Mutations in a minibinder designed against an HTH cro/C1-type protein

The target is an HTH cro/C1-type domain-containing protein from Paucilactobacillus.

Target sequence: MKLIFDATQLNQLFGKELQNKRKLHRLSTHELSAQLQKHYDISVSAMTISRVERGSVVSSDKLFAIARFLDINLNEFINYLPSADEKLK

Starting binder sequence: SPFSREEIIEVFAPQLKELFRKLKERGYSEEEAREIVRGVLAPVKKRFGLSQSMFEEILSRAFS

Predicted structure:
């Protein structure tokens, strides 16, 4: 099956989706960092958020806090996949 | 960690179940749809540090 991105591409798409959601919430990376501390008592620096948005790895608790706060939804990845008809094109 | 195993599973499993259903609606065979869902969750497992048992439970719920 060639319709699935490799792990690097998927990490980059996930990071891009995090950035899109952060911007939809009208938050800078510094403001998001403050919100995560406020809501989850977890320290995630603005620099770490920026690196995660570019596809970098971070501890699972920090990543889950970001994803949960921003309401990330994995089924939105379907937007990057063709329909069965389109994969013949 | 402020997040329990069950809370993490309950966040991801419904999302992948929806993805699985949408893939079948788009015309993917069940086999293809399962492969795609696994392909989405595998890097998520690495990135979120999910145990193998959590990975399998999420998939089991998604395909149920």
């Amino acid at each position: 099956m060639k319709l699935i991105f490799d792990a690097t591409q998927l990490n980059q798409l996930f990071g891009k989706e995090l950035q899109n959601k952060r911007k939809l919430h009208r938050l800078s990376t510094h403001e998001l960092s403050a919100q995560l501390q406020k809501h989850y008592d977890i320290s995630v620096s603005a620099m770490t958020i920026s690196r995660v948005e570019r596809g970098s790895v971070v501890s699972s608790d920090k990543l889950f806090a970001i994803a949960r706060f921003l309401d990330i939804n994995l089924n939105e990845f379907i937007n990057y996949l063709p329909s069965a008809d389109e994969k013949l094109k | 960690s402020p997040f329990s195993r069950e809370e993490i599973i309950e966040v991801f499993a419904p999302q992948l179940k929806e993805l699985f259903r949408k893939l079948k609606e788009r015309g993917y065979s069940e086999e293809e749809a399962r492969e795609i869902v696994r392909g989405v969750l595998a890097p998520v497992k690495k990135r979120f540090g999910l145990s193998q048992s959590m990975f399998e439970e999420i998939l089991s719920r998604a395909f149920s």

All structures and binding outcomes described here are predicted by computation, and none has been measured.

Trial 1 makes I36Y in the binder's second helix, where Ile36 only grazes target Met1, Leu3 and Leu81. With I36Y, predicted binding comes out weaker than for the running best, at this point the starting design. Tyr36 lies more fully against the same residues, while a backbone hydrogen bond between binder Arg26 and target Ala84 disappears. The bulky ring may fit poorly, but the contacts give no clear explanation.

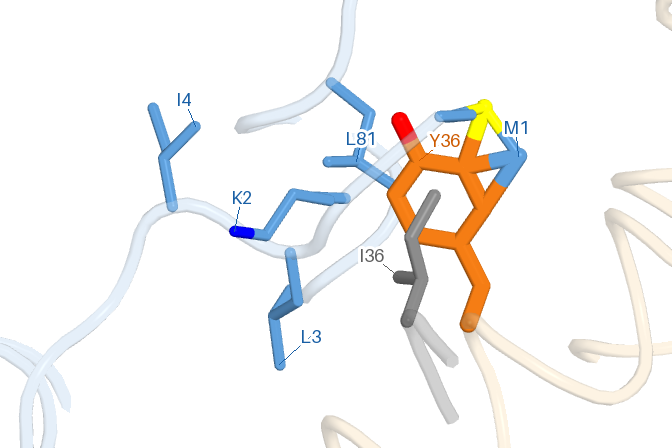
I36Y, with the old side chain in gray, the new one in orange and target residues, including Met1, Leu3 and Leu81, in blue. Only one of the repeated predictions is pictured each time, with dashes for its possible hydrogen bonds; only those that persist from model to model count as bonds in the text.

Trial 2 makes P43L in the second helix, where Pro43 rests on target Ala7 and Leu10. Per the model, binding after P43L moves neither up nor down appreciably. Leu43 keeps Leu10 and trades Ala7 for Phe5, and binder Lys22 loses its hydrogen bond to target Asn75. One small hydrophobic contact seems to replace another, and the mutation is not kept.

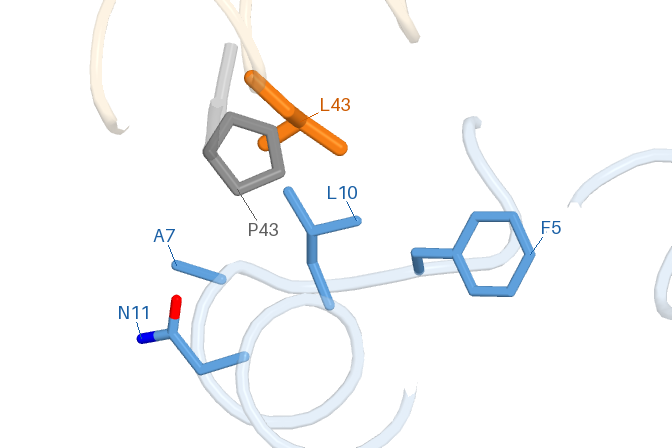
P43L beside target Phe5, Ala7, Leu10 and Asn11.

Trial 3 makes P43M, replacing the same proline next to target Ala7 and Leu10. Given P43M, the model expects greatly improved binding. Met43 contacts target Leu10, Asn11, Phe14 and Phe77, and binder Val40 now also meets Phe77. The long, flexible methionine probably reaches an aromatic pocket that neither proline nor branched leucine fills. This design becomes the running best.

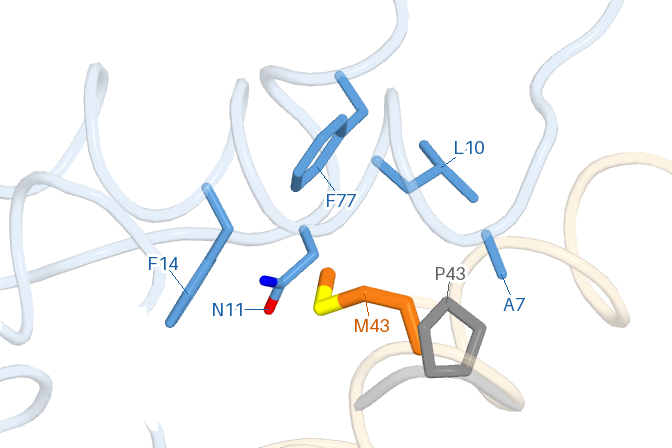
P43M with target Leu10, Asn11, Phe14 and Phe77.

Trial 4 makes L23Q in the first helix, where Leu23 sits against target Ile78. Relative to the running best, L23Q greatly weakens the predicted association. Gln23 hardly reaches Ile78, and the bond from binder Lys22 to target Asn75 is lost. A polar amide is likely a poor cover for this hydrophobic surface, and new hydrogen bonds elsewhere do not appear to compensate.

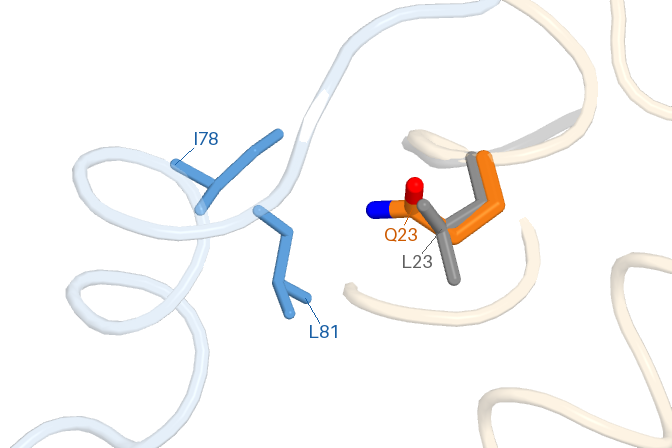
L23Q near target Ile78 and Leu81.

Trial 5 makes F3S in the binder's N-terminal loop, where Phe3 lies on target Tyr40, Phe64 and Ala65. The F3S change is roughly neutral for predicted binding. Ser3 makes no stable contact with the target, while binder Glu7 comes to rest on target Phe64. Despite its packing, the ring appears dispensable in this design, although the running best retains it.

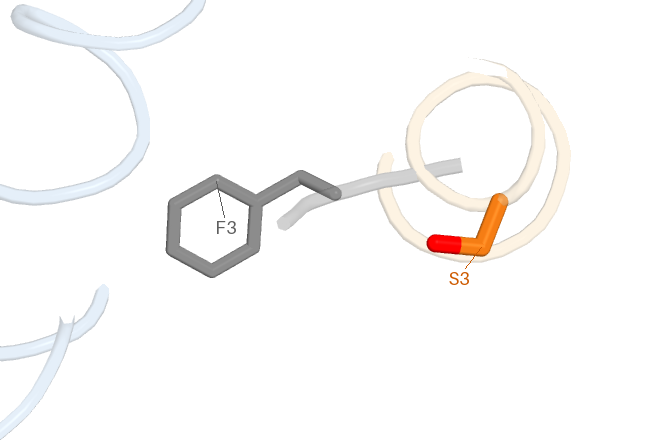
F3S, with the old binder superimposed on the new pose.

Trial 6 makes R47K in the second helix. Arg47 hydrogen-bonds to the backbone of target Asn11, Val52 and Ser56 and to the Asn11 side chain, and touches Phe14 and Gly55. With R47K, modelled binding comes out about equal to the running best. Lys47 gives up the backbone bonds but still bonds to Asn11 and lies along Phe14 and Leu63. A long, positively charged side chain may therefore suffice. Arg47 stays.

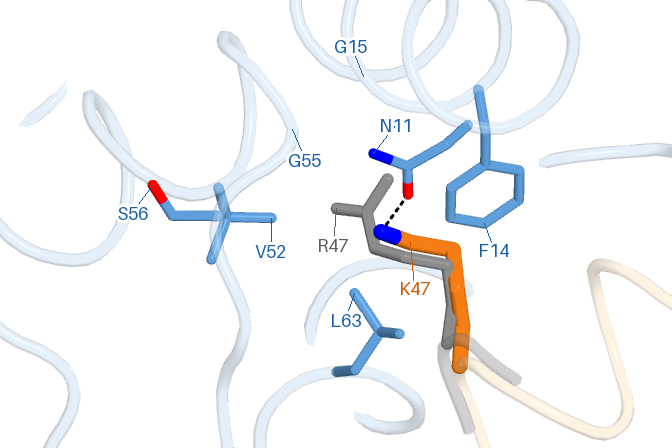
R47K among target Asn11, Phe14, Val52, Ser56 and Leu63.

Trial 7 combines I8M and R47S. Ile8, in the first helix, contacts target Phe64, and Arg47 bonds to target Asn11, Val52 and Ser56. Per the model, binding after both mutations moves sharply downward. Met8 still meets Phe64, whereas Ser47 keeps only a hydrogen bond to Asn11. Serine probably leaves empty the space that arginine or lysine fills, but methionine may share the blame.

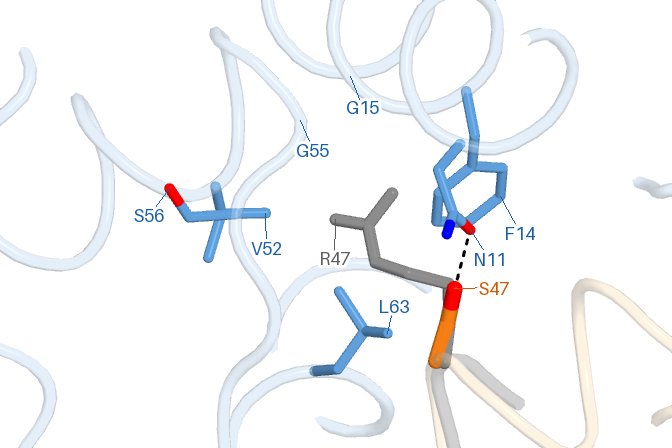
R47S with target Asn11, Phe14, Val52 and Ser56.

Trial 8 makes P2I in the N-terminal loop, where Pro2 touches target Asp61. Given P2I, the model expects improved binding. Ile2 adds packing against target Ile42 and a backbone hydrogen bond to Asp61, and binder Leu19 gains contact with target Phe77. Unlike proline, isoleucine has a backbone NH to donate, which together with its hydrophobic side chain plausibly secures the loop. P2I joins P43M in the running best.

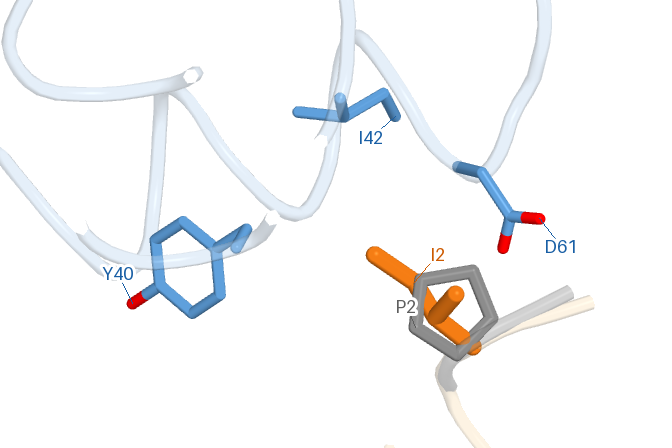
P2I beside target Tyr40, Ile42 and Asp61.

Trial 9 makes I8A at the first-helix position that leans on target Phe64. Relative to the running best, I8A weakens the predicted association. Ala8 still touches Phe64, but binder Ser1 and Ile2 lose their hydrogen bonds to target Asp61. Isoleucine's bulk may help hold the neighboring loop in position.

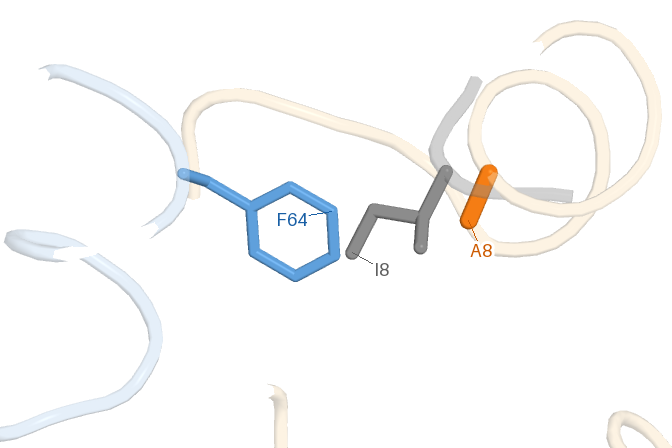
I8A against target Phe64.

Trial 10 combines I8V and V44R. Ile8 contacts target Phe64, and Val44, in the second helix, contacts target Leu74. The double change badly hurts predicted binding. The complex cannot be modelled with confidence, so no new contacts can be assigned. Forcing a large, charged arginine against a hydrophobic surface is a plausible cause, although neither mutation is tested alone.

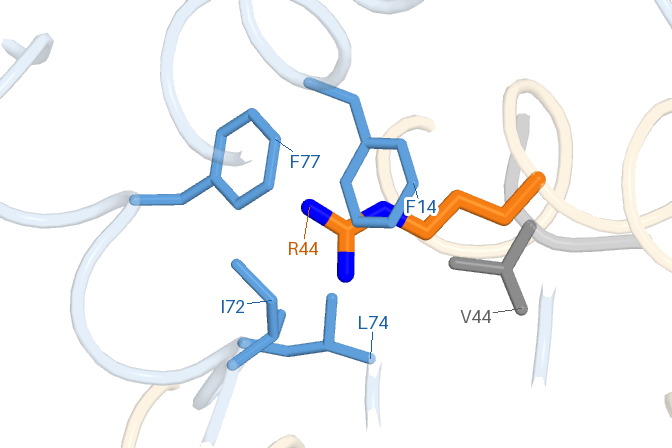
V44R near target Phe14, Ile72, Leu74 and Phe77, with the variant superimposed on the earlier design's pose.

Trial 11 combines K22R and R47L. Lys22, in the first helix, hydrogen-bonds to target Asn75 and touches Ile78, while Arg47 bonds to target Asn11, Val52 and Ser56. With these mutations, predicted binding comes out weaker than for the running best. Arg22 keeps the Asn75 bond but leaves Ile78. Leu47 contacts target Leu10, Asn11 and Phe14 without hydrogen bonding. Losing the polar tip at position 47 may matter, but the two effects cannot be separated.

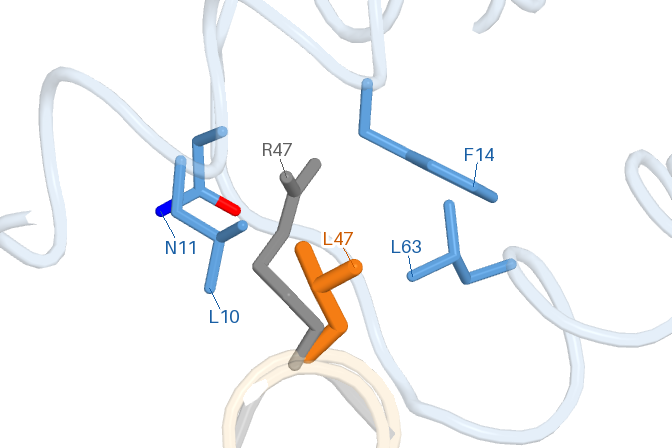
R47L with target Leu10, Asn11, Phe14 and Leu63, the old binder superimposed on the new pose.

Trial 12 makes A42Q in the second helix, where Ala42 has no lasting contact with the target. Per the model, binding after A42Q stays about level. Gln42 likewise makes no such contact, suggesting that the position faces away from the interface. The mutation is not carried forward.

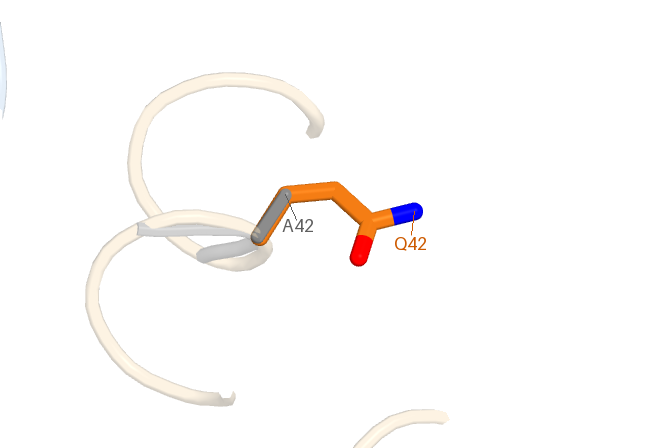
The A42Q site on the binder.

Trial 13 combines F3K and E32V. Phe3 contacts target Tyr40, Asp61, Phe64 and Ala65, and Glu32, in the second helix, forms a salt bridge with target Lys87. Given this pair, the model expects diminished binding. Lys3 makes no stable contact, and Val32 exchanges the salt bridge for packing on target Leu88. Binder Ser1 and Ile2 also release target Asp61. Either the loosened loop or the missing charge pair could be responsible.

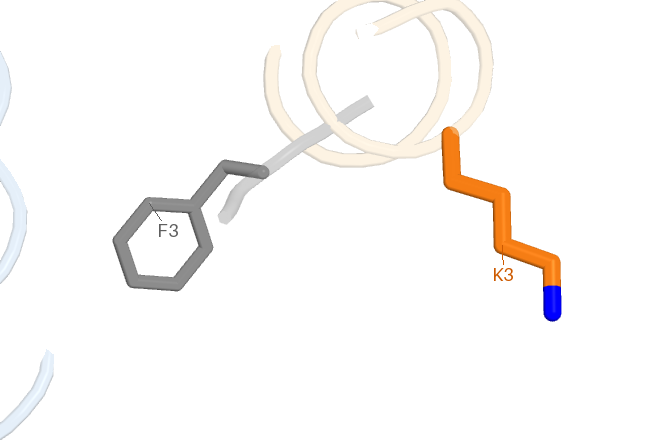
F3K, with the old binder superimposed on the new pose.

Trial 14 makes F3R alone, replacing the ring that lies on target Tyr40, Asp61, Phe64 and Ala65. Relative to the running best, F3R weakens the predicted association. Arg3 forms a salt bridge with Asp61, but binder Ser1 and Ile2 lose their bonds to that residue. Serine was tolerated here, albeit before P2I, so the cost may stem more from disturbing the loop's hold on Asp61 than from removing the ring itself.

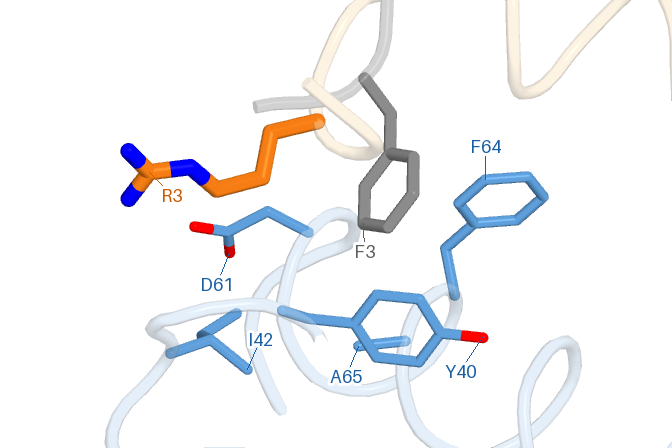
F3R among target Tyr40, Asp61, Phe64 and Ala65.

Trial 15 makes L16F in the first helix, where Leu16 rests on target Leu74. The L16F change severely hurts predicted binding. Phe16 still contacts Leu74, but binder Gln15 no longer packs there, and binder Ile2 and Phe3 lose their packing on target Asp61. The larger ring may crowd a snug site and shift the helix, though these modest contact changes do not fully explain so large a drop.

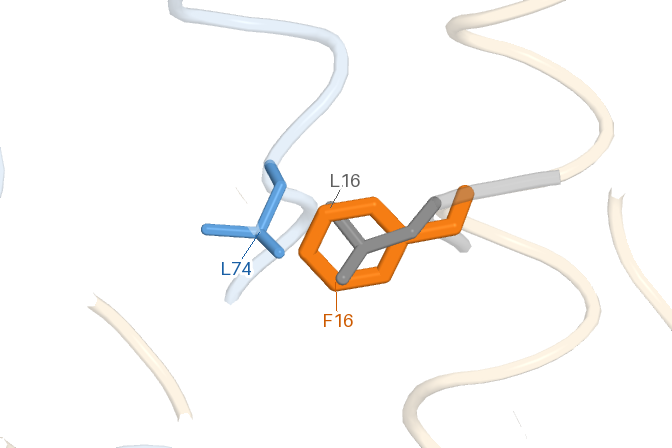
L16F against target Leu74.

Trial 16 combines G39A and G49L. Gly39, in the second helix, just brushes target Leu10, and Gly49, in the following loop, has no consistent target contact. With both mutations, predicted binding comes out stronger than for the running best. Ala39 lightly touches target Phe5 and Leu10, Leu49 packs against target Val57, and binder Phe48 gains a backbone hydrogen bond to target Ser60. Leucine may extend the hydrophobic interface and alanine may steady the helix, but neither can be credited alone. Both are carried forward.

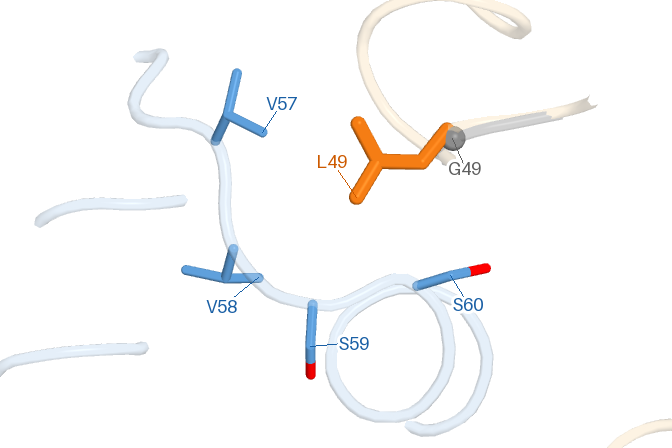
G49L beside target Val57, Val58, Ser59 and Ser60.

Trial 17 combines K46R and R47F in the second helix. Lys46 only skims target Val57, while Arg47 bonds to target Asn11, Val52 and Ser56. Per the model, binding after this pair moves steeply downward. Arg46 grazes target Ala7 and Asn11, and Phe47 contacts target Asn11, Phe14, Gly55, Val57 and Leu63 but forms no hydrogen bonds. A rigid nonpolar ring probably suits this partly polar site poorly, although K46R may contribute.

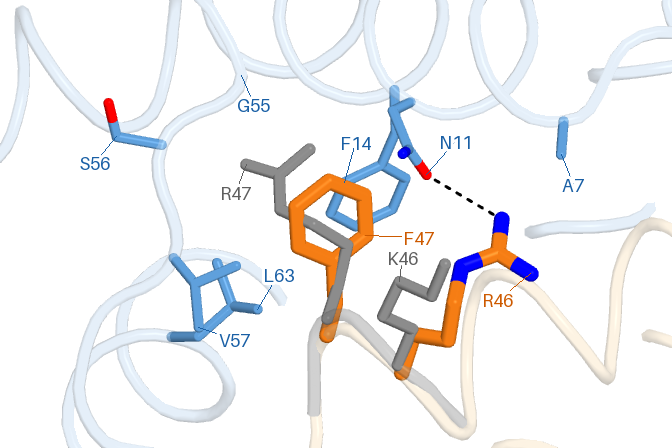
R47F and K46R with target Ala7, Asn11, Phe14, Val57 and Leu63.

The best design overall comes from trial 16 and carries P2I, G39A, P43M and G49L. It is predicted to bind far more strongly than the starting design, and its interface is modelled with confidence.

Final binder sequence: SIFSREEIIEVFAPQLKELFRKLKERGYSEEEAREIVRAVLAMVKKRFLLSQSMFEEILSRAFS

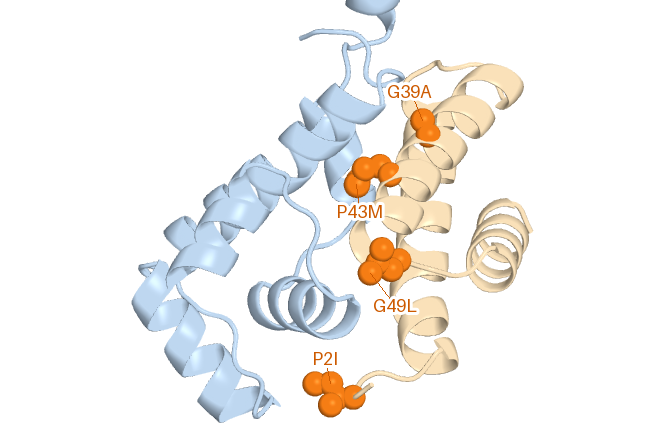
The final complex, with the target in pale blue, the binder in pale orange and side chains that differ from the start as orange spheres.

The predictions favor a binder that covers this target's hydrophobic surface with closely fitted side chains. Methionine at binder position 43, reaching target Phe14 and Phe77, gives the largest gain from a single mutation. Binder Ile8 on target Phe64, Leu16 on Leu74 and Leu23 on Ile78 are best retained, as probably is Val44 on Leu74. Binder Phe12 and Phe48 also cover Phe64, but their importance is untested. At the edges, the predictions favor Ile2, which packs on target Ile42 and bonds to Asp61 through its backbone, and Ala39 paired with Leu49, the latter on target Val57. Position 47 appears to need a long, positively charged hydrogen-bond donor, arginine or lysine, near target Asn11.

The predictions disfavor shrinking binder position 8, making position 23 polar, placing aromatic rings at 16 or 36, and putting arginine at 3. Arginine at 44, lysine at 3, valine at 32 and uncharged residues at 47 are also suspect, though each is seen only alongside another mutation. Added contacts alone do not ensure better predicted binding, and the favored side chains match both the shape and the polarity of their sites.